User: The target is the F-type H+-transporting ATPase subunit epsilon from Eubacteriales.

Target sequence: MKTFPLIISSPDGDLFRGDAGMLILRGTEGDLAIMAGHVPFVTAVVRSNCVVITDTDERKEGVIESGLLTVDADKTTVLTSALTWNK

Starting nanobody, numbered sequentially: QVQLQESGGGLVQPGGSLRLSCAASGSTGGIDIMGWYRQDPGKGRELVALIDTEGSTDYAGSVKGRFTISRDNAKNTVYLEMSSLKPEDTAVYYCNARRFLGPNIILMFWGQGTQVTVSS

Modelled complex:
């Protein structure tokens, strides 16, 4: 699986920073899966399960409370009020 | 927005057959993959079958040979023909549609589910 730079940040600091193969979370129009690519995209994020598949194929799951997802040519960024990882 | 409406669930005896339907309405342009998932009692939701716009299919091993997925692109409707039904097929069956917003972004829609019960 091809990877992309992913940053998930809160006012208290980064909650994830690294390469990811996939990001799954819920936007205002429905559930989204984000993979490596260059198509620009922006959406509000609603309270939902958030899944990150890492560059080593590890699955990280958590609950994201809210946020803004931005996908651009260089990276994917999620700005959130809170993300609580399971485990 | 895409709305998915499922129908065709019900109670059936082991060895019986059912046909599920799911019609997509609303902004249905760009739906690339449709399919079915199910949630067994006491288990998580699992993939049952997928079909793309060209008719290429993929099935879970547990239903291969017994279930057939088909699609009417003109009606934005997907069907699941279920035969040789077993008690372990008892689940809520969910319709799923996937729209690619680009090669790297998938928007997914879900129906509310239809109950299938296989019981003697």
């Amino acid at each position: 699986m091809k990877t992309f730079p992913l940053i998930i940040s809160s006012p208290d600091g980064d909650l994830f920073r690294g390469d990811a193969g996939m990001l799954i979370l819920r936007g205002t129009e429905g559930d989204l899966a984000i993979m490596a690519g260059h198509v620009p995209f922006v959406t509000a994020v609603v309270r939902s399960n958030c899944v990150v598949i890492t560059d080593t194929d590890e699955r990280k799951e958590g609950v994201i409370e809210s946020g803004l997802l931005t996908v651009d040519a260089d990276k994917t960024t999620v700005l959130t009020s809170a993300l609580t990882w399971n485990k | 927005q895409v709305q998915l409406q499922e129908s065709g669930g019900g109670l059936v005896q082991p060895g019986g057959s059912l046909r599920l339907s799911c019609a997509a309405s609303g902004s249905t342009g760009g739906i690339d993959i449709m399919g079915w998932y199910r949630q067994d009692p006491g288990k998580g939701r699992e993939l049952v079958a997928l079909i793309d716009t060209e008719g290429s299919t993929d099935y879970a091993g547990s239903v291969k040979g017994r279930f057939t997925i088909s699609r009417d692109n003109a009606k934005n409707t997907v069907y699941l023909e279920m035969s040789s039904l077993k008690p372990e097929d008892t689940a809520v069956y969910y319709c799923n549609a996937r729209r690619f917003l680009g090669p790297n972004i998938i928007l997914m829609f879900w129906g509310q589910g239809t109950q299938v019960t296989v019981s003697s």

Expert: All structures and binding effects here are predictions, not measurements, and may be mistaken.

User: What does Phe100Tyr/Ile106Leu/Met108Arg do in the nanobody's CDR3 loop?

Expert: It ranks worse than the starting design. Originally, Ile106 and Met108 form backbone hydrogen bonds with Ala33 and Asp31 on a target strand, while Phe100 has no lasting contact. The variant cannot be placed reliably, so the cause is unclear.

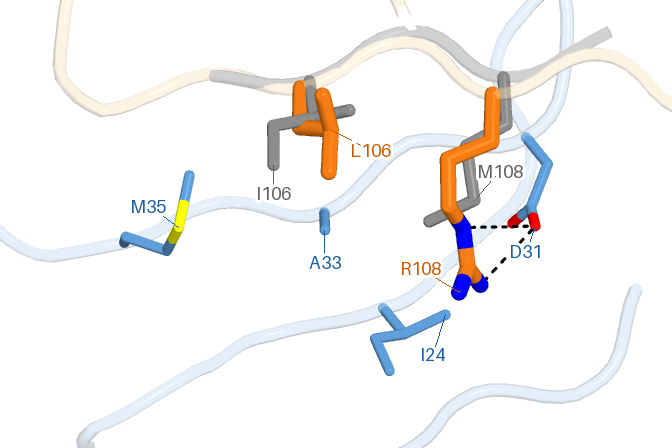
Ile106Leu/Met108Arg is shown with old side chains gray, new ones orange, and target Ile24, Asp31, Ala33 and Met35 blue. In every panel, a dashed line is a polar contact in that particular model; some don't hold up in repeat predictions, and the text doesn't count them.

User: What about Met108Trp/Phe109Leu?

Expert: By the model, this is less likely to bind. Met108 pairs with target Asp31, and Phe109 only grazes target Glu29. Where their replacements sit is uncertain.

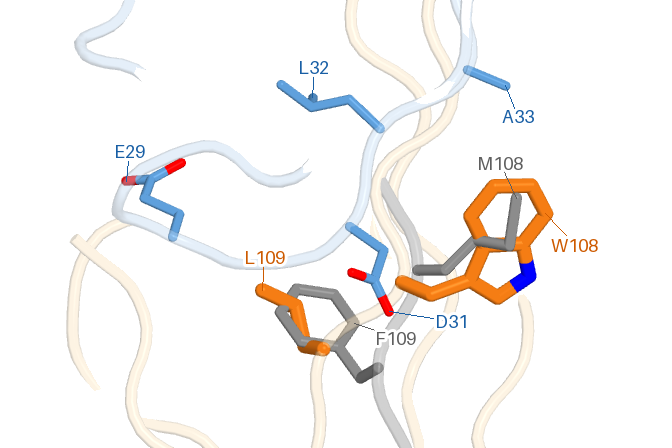
Met108Trp/Phe109Leu appears beside target Glu29, Asp31, Leu32 and Ala33.

User: And Pro103Ser/Ile105Leu?

Expert: This also ranks worse. Pro103 rests against target Val39, and Ile105 against target Ile34 and Phe41. Serine may loosen the loop, or leucine may fit differently, but no dependable pose supports either idea.

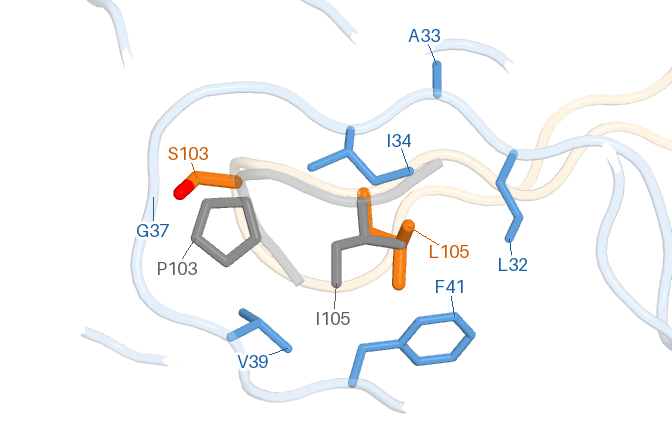
Pro103Ser/Ile105Leu is drawn near target Ile34, Val39 and Phe41.

User: How does Asn104His/Ile105Tyr fare?

Expert: It ranks far worse. Asn104 hydrogen-bonds to the backbone of target Met35, and Ile105 covers the neighboring hydrophobic patch. The larger rings might crowd this area, though the variant's placement is unresolved.

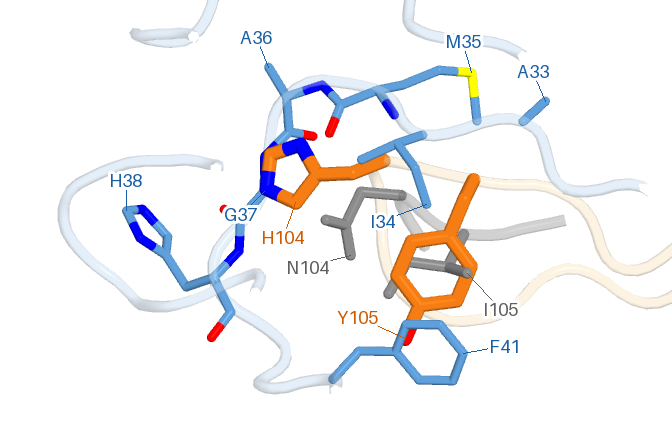
Asn104His/Ile105Tyr is overlaid on the earlier pose, near target Ile34, Met35 and Phe41.

User: What happens with Gly102Gln/Ile106Leu/Met108Phe?

Expert: The model finds it far more likely to bind, and it becomes the parent sequence for further swaps. Where glycine only brushes target Val39, Gln102 lies against Val39 and Phe41 and hydrogen-bonds to the Pro40 backbone. Phe108 keeps the backbone bond to target Asp31 and adds packing against Ile24, Asp31 and Leu32. These gains plausibly outweigh the packing lost at binder positions 103 and 106, but no swap can be credited alone.

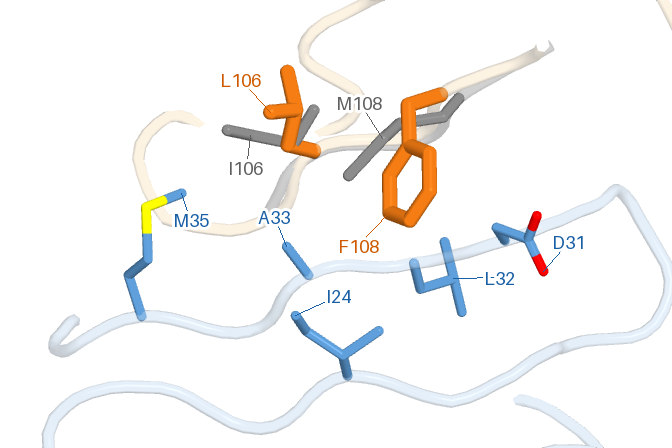
Ile106Leu/Met108Phe is shown with target Ile24, Asp31, Leu32, Ala33 and Met35.

User: What about Phe100Val/Ile105Gly/Leu106Phe?

Expert: That ranks far worse than the new parent sequence, and its pose is uncertain. Glycine removes the side chain that meets target Ile34 and Phe41, a likely cost, although the other swaps may contribute.

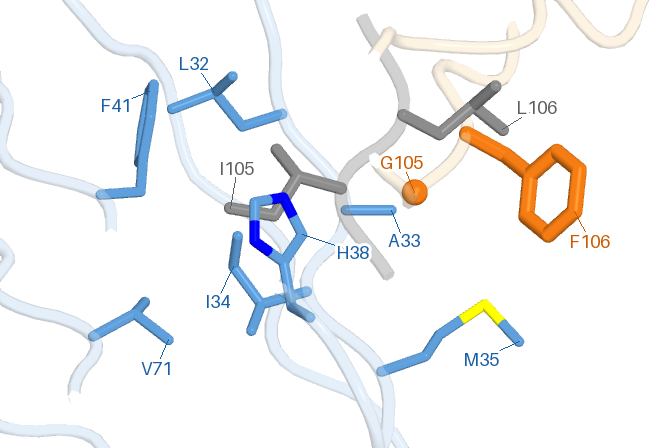
Ile105Gly/Leu106Phe appears near target Ala33, Ile34, Met35 and Phe41.

User: And Arg98Gln/Phe108Arg?

Expert: It ranks better and becomes the parent sequence. Arg108 gives up phenylalanine's contact with target Leu32 but keeps the rest and adds a salt bridge to the negatively charged Asp31. Framework Trp110 also gains a hydrogen bond to that aspartate, and Leu106 now touches target Met35. Position 98 has no lasting contact either way, so charge pairing is the likelier explanation, though it is not isolated.

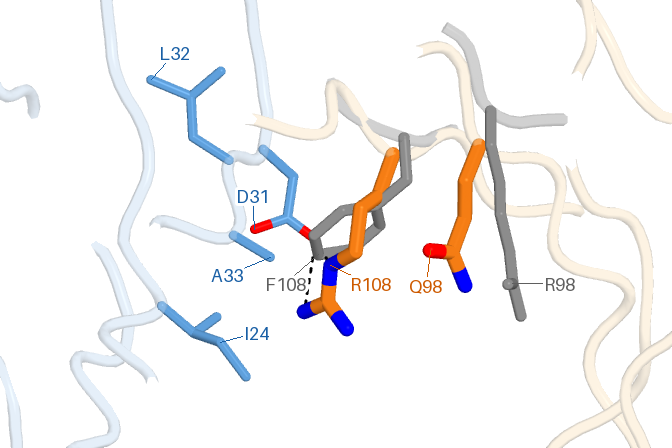
Arg98Gln/Phe108Arg is drawn with target Ile24, Asp31, Leu32 and Ala33.

User: How does Asn104Tyr/Arg108Met do?

Expert: Binding is far less likely, by the model. Met108 keeps the backbone pairing but loses the salt bridge and the packing against target Ile24 and Asp31, touching Ala33 instead. Tyr104 still pairs with the backbone of target Met35 but lacks asparagine's additional hydrogen bond there. Either polar loss could matter.

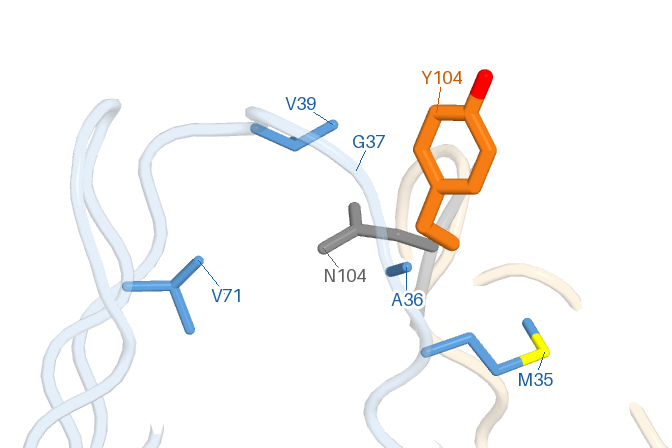
Asn104Tyr is shown near target Met35, Ala36, Gly37 and Val39.

User: What does Gly30Ser/Phe100Tyr/Ile105Val do?

Expert: This variant ranks better and takes over as the parent sequence. Tyr100 settles against target Met35, which phenylalanine only grazes. Val105 meets target Ile34 and Phe41, whereas isoleucine in the previous parent meets just Phe41. Ser30, in CDR1, makes no stable contact. Gln102 and Asn104 gain hydrogen bonds to the backbone of target Val39, while Asn104 loses its extra bond to target Met35 and its contact with Ala36, suggesting a reseated loop.

Tyr100, Leu106 and Arg108 are now all carried forward, although together they rank worse in the starting design. Their value apparently depends on the surrounding sequence.

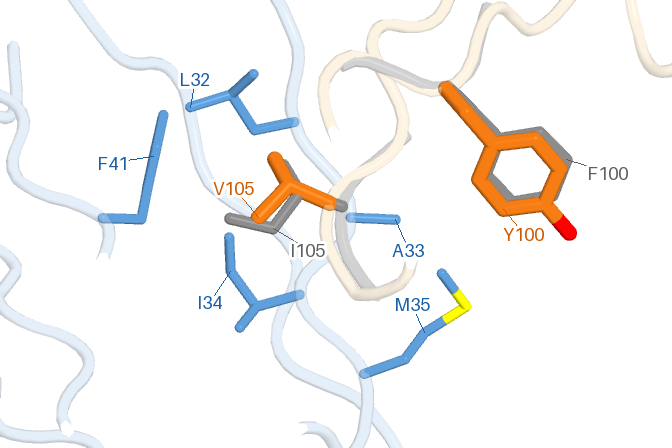
Phe100Tyr/Ile105Val appears with target Ile34, Met35 and Phe41.

User: What about Tyr100Phe/Leu101Glu/Leu106Phe?

Expert: It ranks far worse, with no trustworthy pose. Leu101 lies against target Glu29 and Phe41, so glutamate would bring a negative charge beside another acid and a hydrophobic ring. That mismatch is a plausible cause, but the other swaps also alter residues touching target Met35.

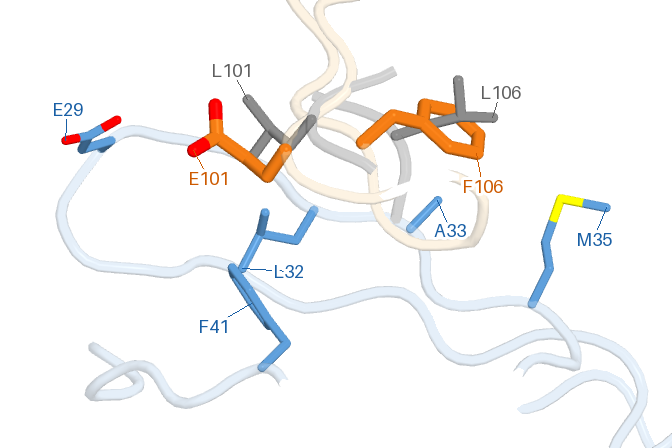
Leu101Glu/Leu106Phe is drawn near target Glu29, Ala33, Met35 and Phe41.

User: And Val105Met/Arg108Met?

Expert: The model makes this far less likely to bind. Met105 adds contact with target Leu32, but Met108 retains only its backbone bond. Leu101 also loses its packing, and Gln102 its hydrogen bond to target Pro40. The longer residue at 105 may displace its neighbors, compounding the missing salt bridge.

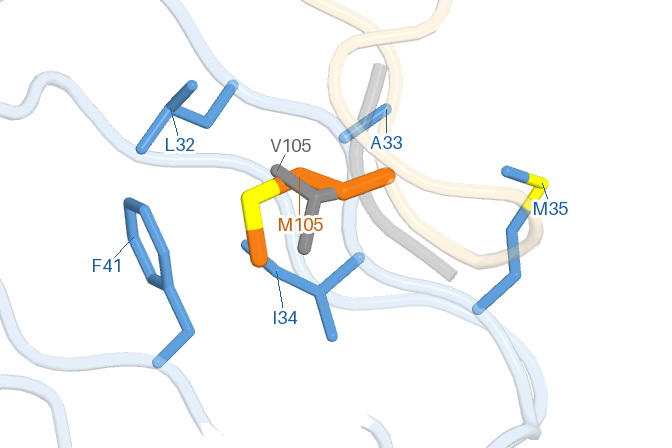
Val105Met is shown beside target Leu32, Ile34 and Phe41.

User: How does Tyr100Pro/Leu106Trp/Arg108Ser fare?

Expert: It ranks far worse. The swaps replace residues resting on target Met35 and remove the charge that pairs with target Asp31. Proline may also distort the loop, but the new pose is too uncertain to tell.

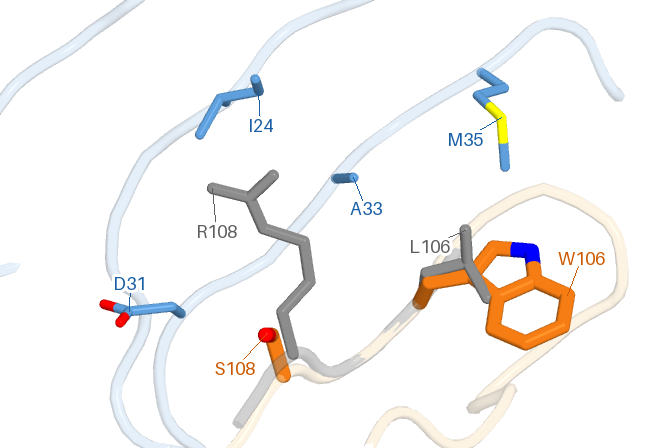
Leu106Trp/Arg108Ser appears with target Ile24, Asp31, Ala33 and Met35.

User: What happens with Gln102Ala/Leu106Lys/Leu107Phe?

Expert: Predicted binding becomes far less likely. Ala102 still touches target Val39 but loses Phe41 and the hydrogen bonds to the Val39 and Pro40 backbone. Leu101 also loses target Glu29. Lys106 and Phe107 preserve their predecessors' contacts, so suspicion falls on removing glutamine, without proof.

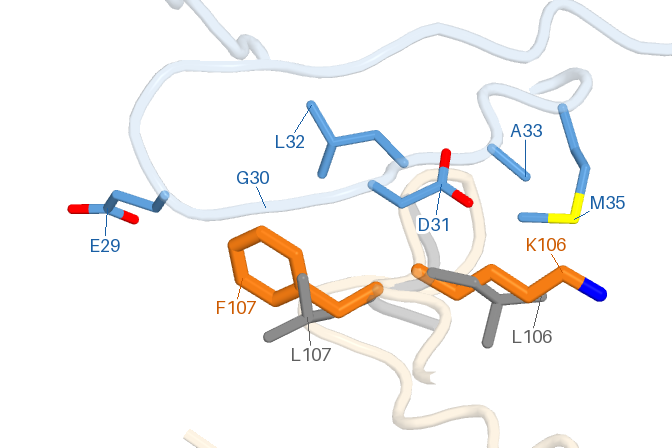
Leu106Lys/Leu107Phe is drawn with target Glu29, Gly30, Leu32, Ala33 and Met35.

User: And Gln102Ala/Val105Ile/Arg108Met?

Expert: This ranks far worse too. Ile105 touches the same residues as valine. However, glutamine's hydrogen bonds and arginine's salt bridge disappear, as does the bond from Asn104 to target Val39. These polar losses probably explain the drop.

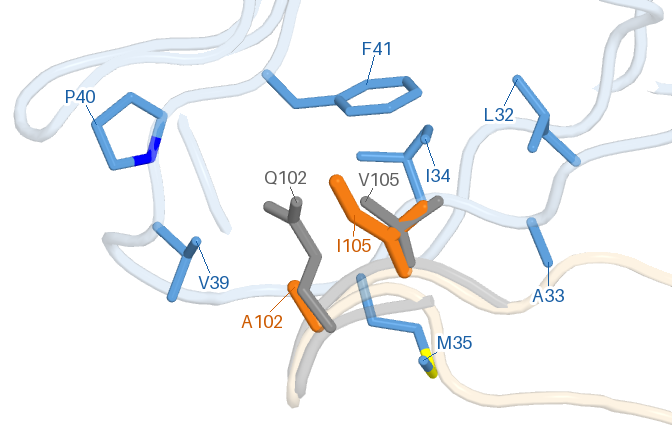
Gln102Ala/Val105Ile is shown near target Ile34, Val39, Pro40 and Phe41.

User: What about Leu101Tyr/Arg108Phe?

Expert: By the model, it is less likely to bind. Tyr101 keeps target Phe41 but loses Glu29. Phe108 lies against target Asp31, Leu32 and Ala33, without the salt bridge or Ile24 contact, and binder Leu106 and Leu107 shed some packing. Aromatic packing may only partly replace charge pairing.

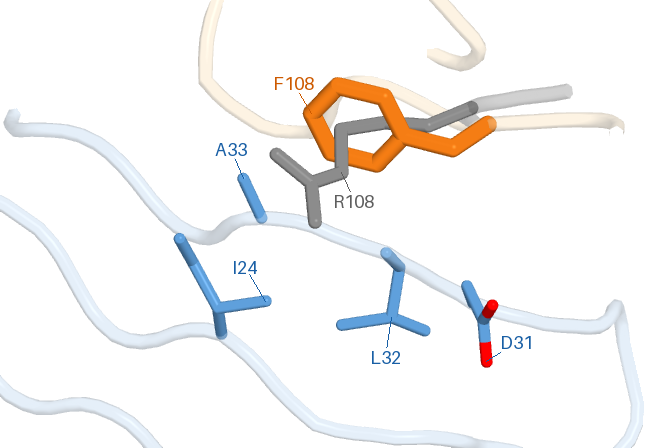
Arg108Phe appears beside target Ile24, Asp31, Leu32 and Ala33.

User: How does Asn104Gln/Leu106Phe/Leu107Asn do?

Expert: It ranks far worse. Asn107 trades leucine's packing against target Glu29, Gly30 and Leu32 for a hydrogen bond to the Asp31 backbone. Gln104 and Phe106 add packing, but Gln102 loses its hydrogen bonds. The added contacts apparently cannot offset those losses.

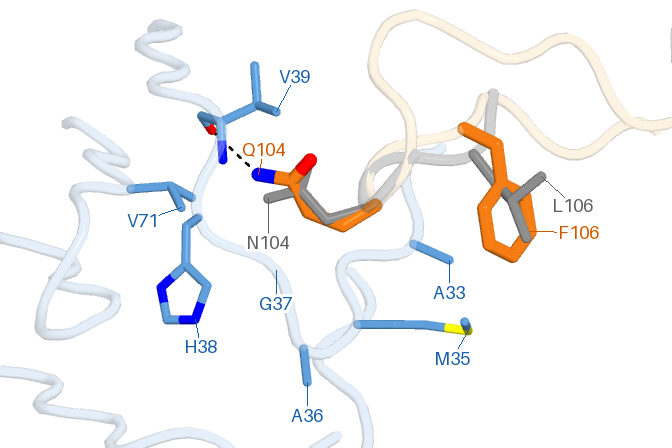
Asn104Gln/Leu106Phe is drawn near target Ala33, Met35, Gly37 and Val39.

User: Which design is best overall?

Expert: The one carrying Gly30Ser/Arg98Gln/Phe100Tyr/Gly102Gln/Ile105Val/Ile106Leu/Met108Arg. It ranks far better than the start, with a confidently predicted interface.

Its sequence: QVQLQESGGGLVQPGGSLRLSCAASGSTGSIDIMGWYRQDPGKGRELVALIDTEGSTDYAGSVKGRFTISRDNAKNTVYLEMSSLKPEDTAVYYCNAQRYLQPNVLLRFWGQGTQVTVSS

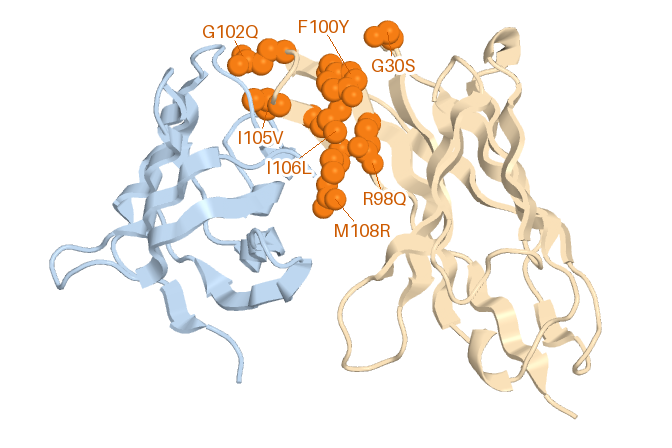
The whole complex shows the target in pale blue and the binder in pale orange, with side chains changed from the start as orange spheres.

User: What does this target want from a binder?

Expert: The predictions favor a CDR3 whose backbone at 104, 106 and 108 pairs with target Met35, Ala33 and Asp31. Polar side chains secure both ends: Gln102 and Asn104 hydrogen-bond to the target loop around Val39, while Arg108 and Trp110 engage target Asp31.

Elsewhere they favor moderately sized hydrophobic residues: Leu101 and Val105 against target Phe41, Leu107 against target Leu32, and Leu106, alongside Tyr100, against target Met35.

They disfavor variants with alanine at 102, an acid at 101, rings at 104 or 106, glycine or bulky residues at 105, or asparagine at 107, and those that remove an established salt bridge at 108. Because the swaps always come in groups, each preference is an inference that may depend on the rest of the loop.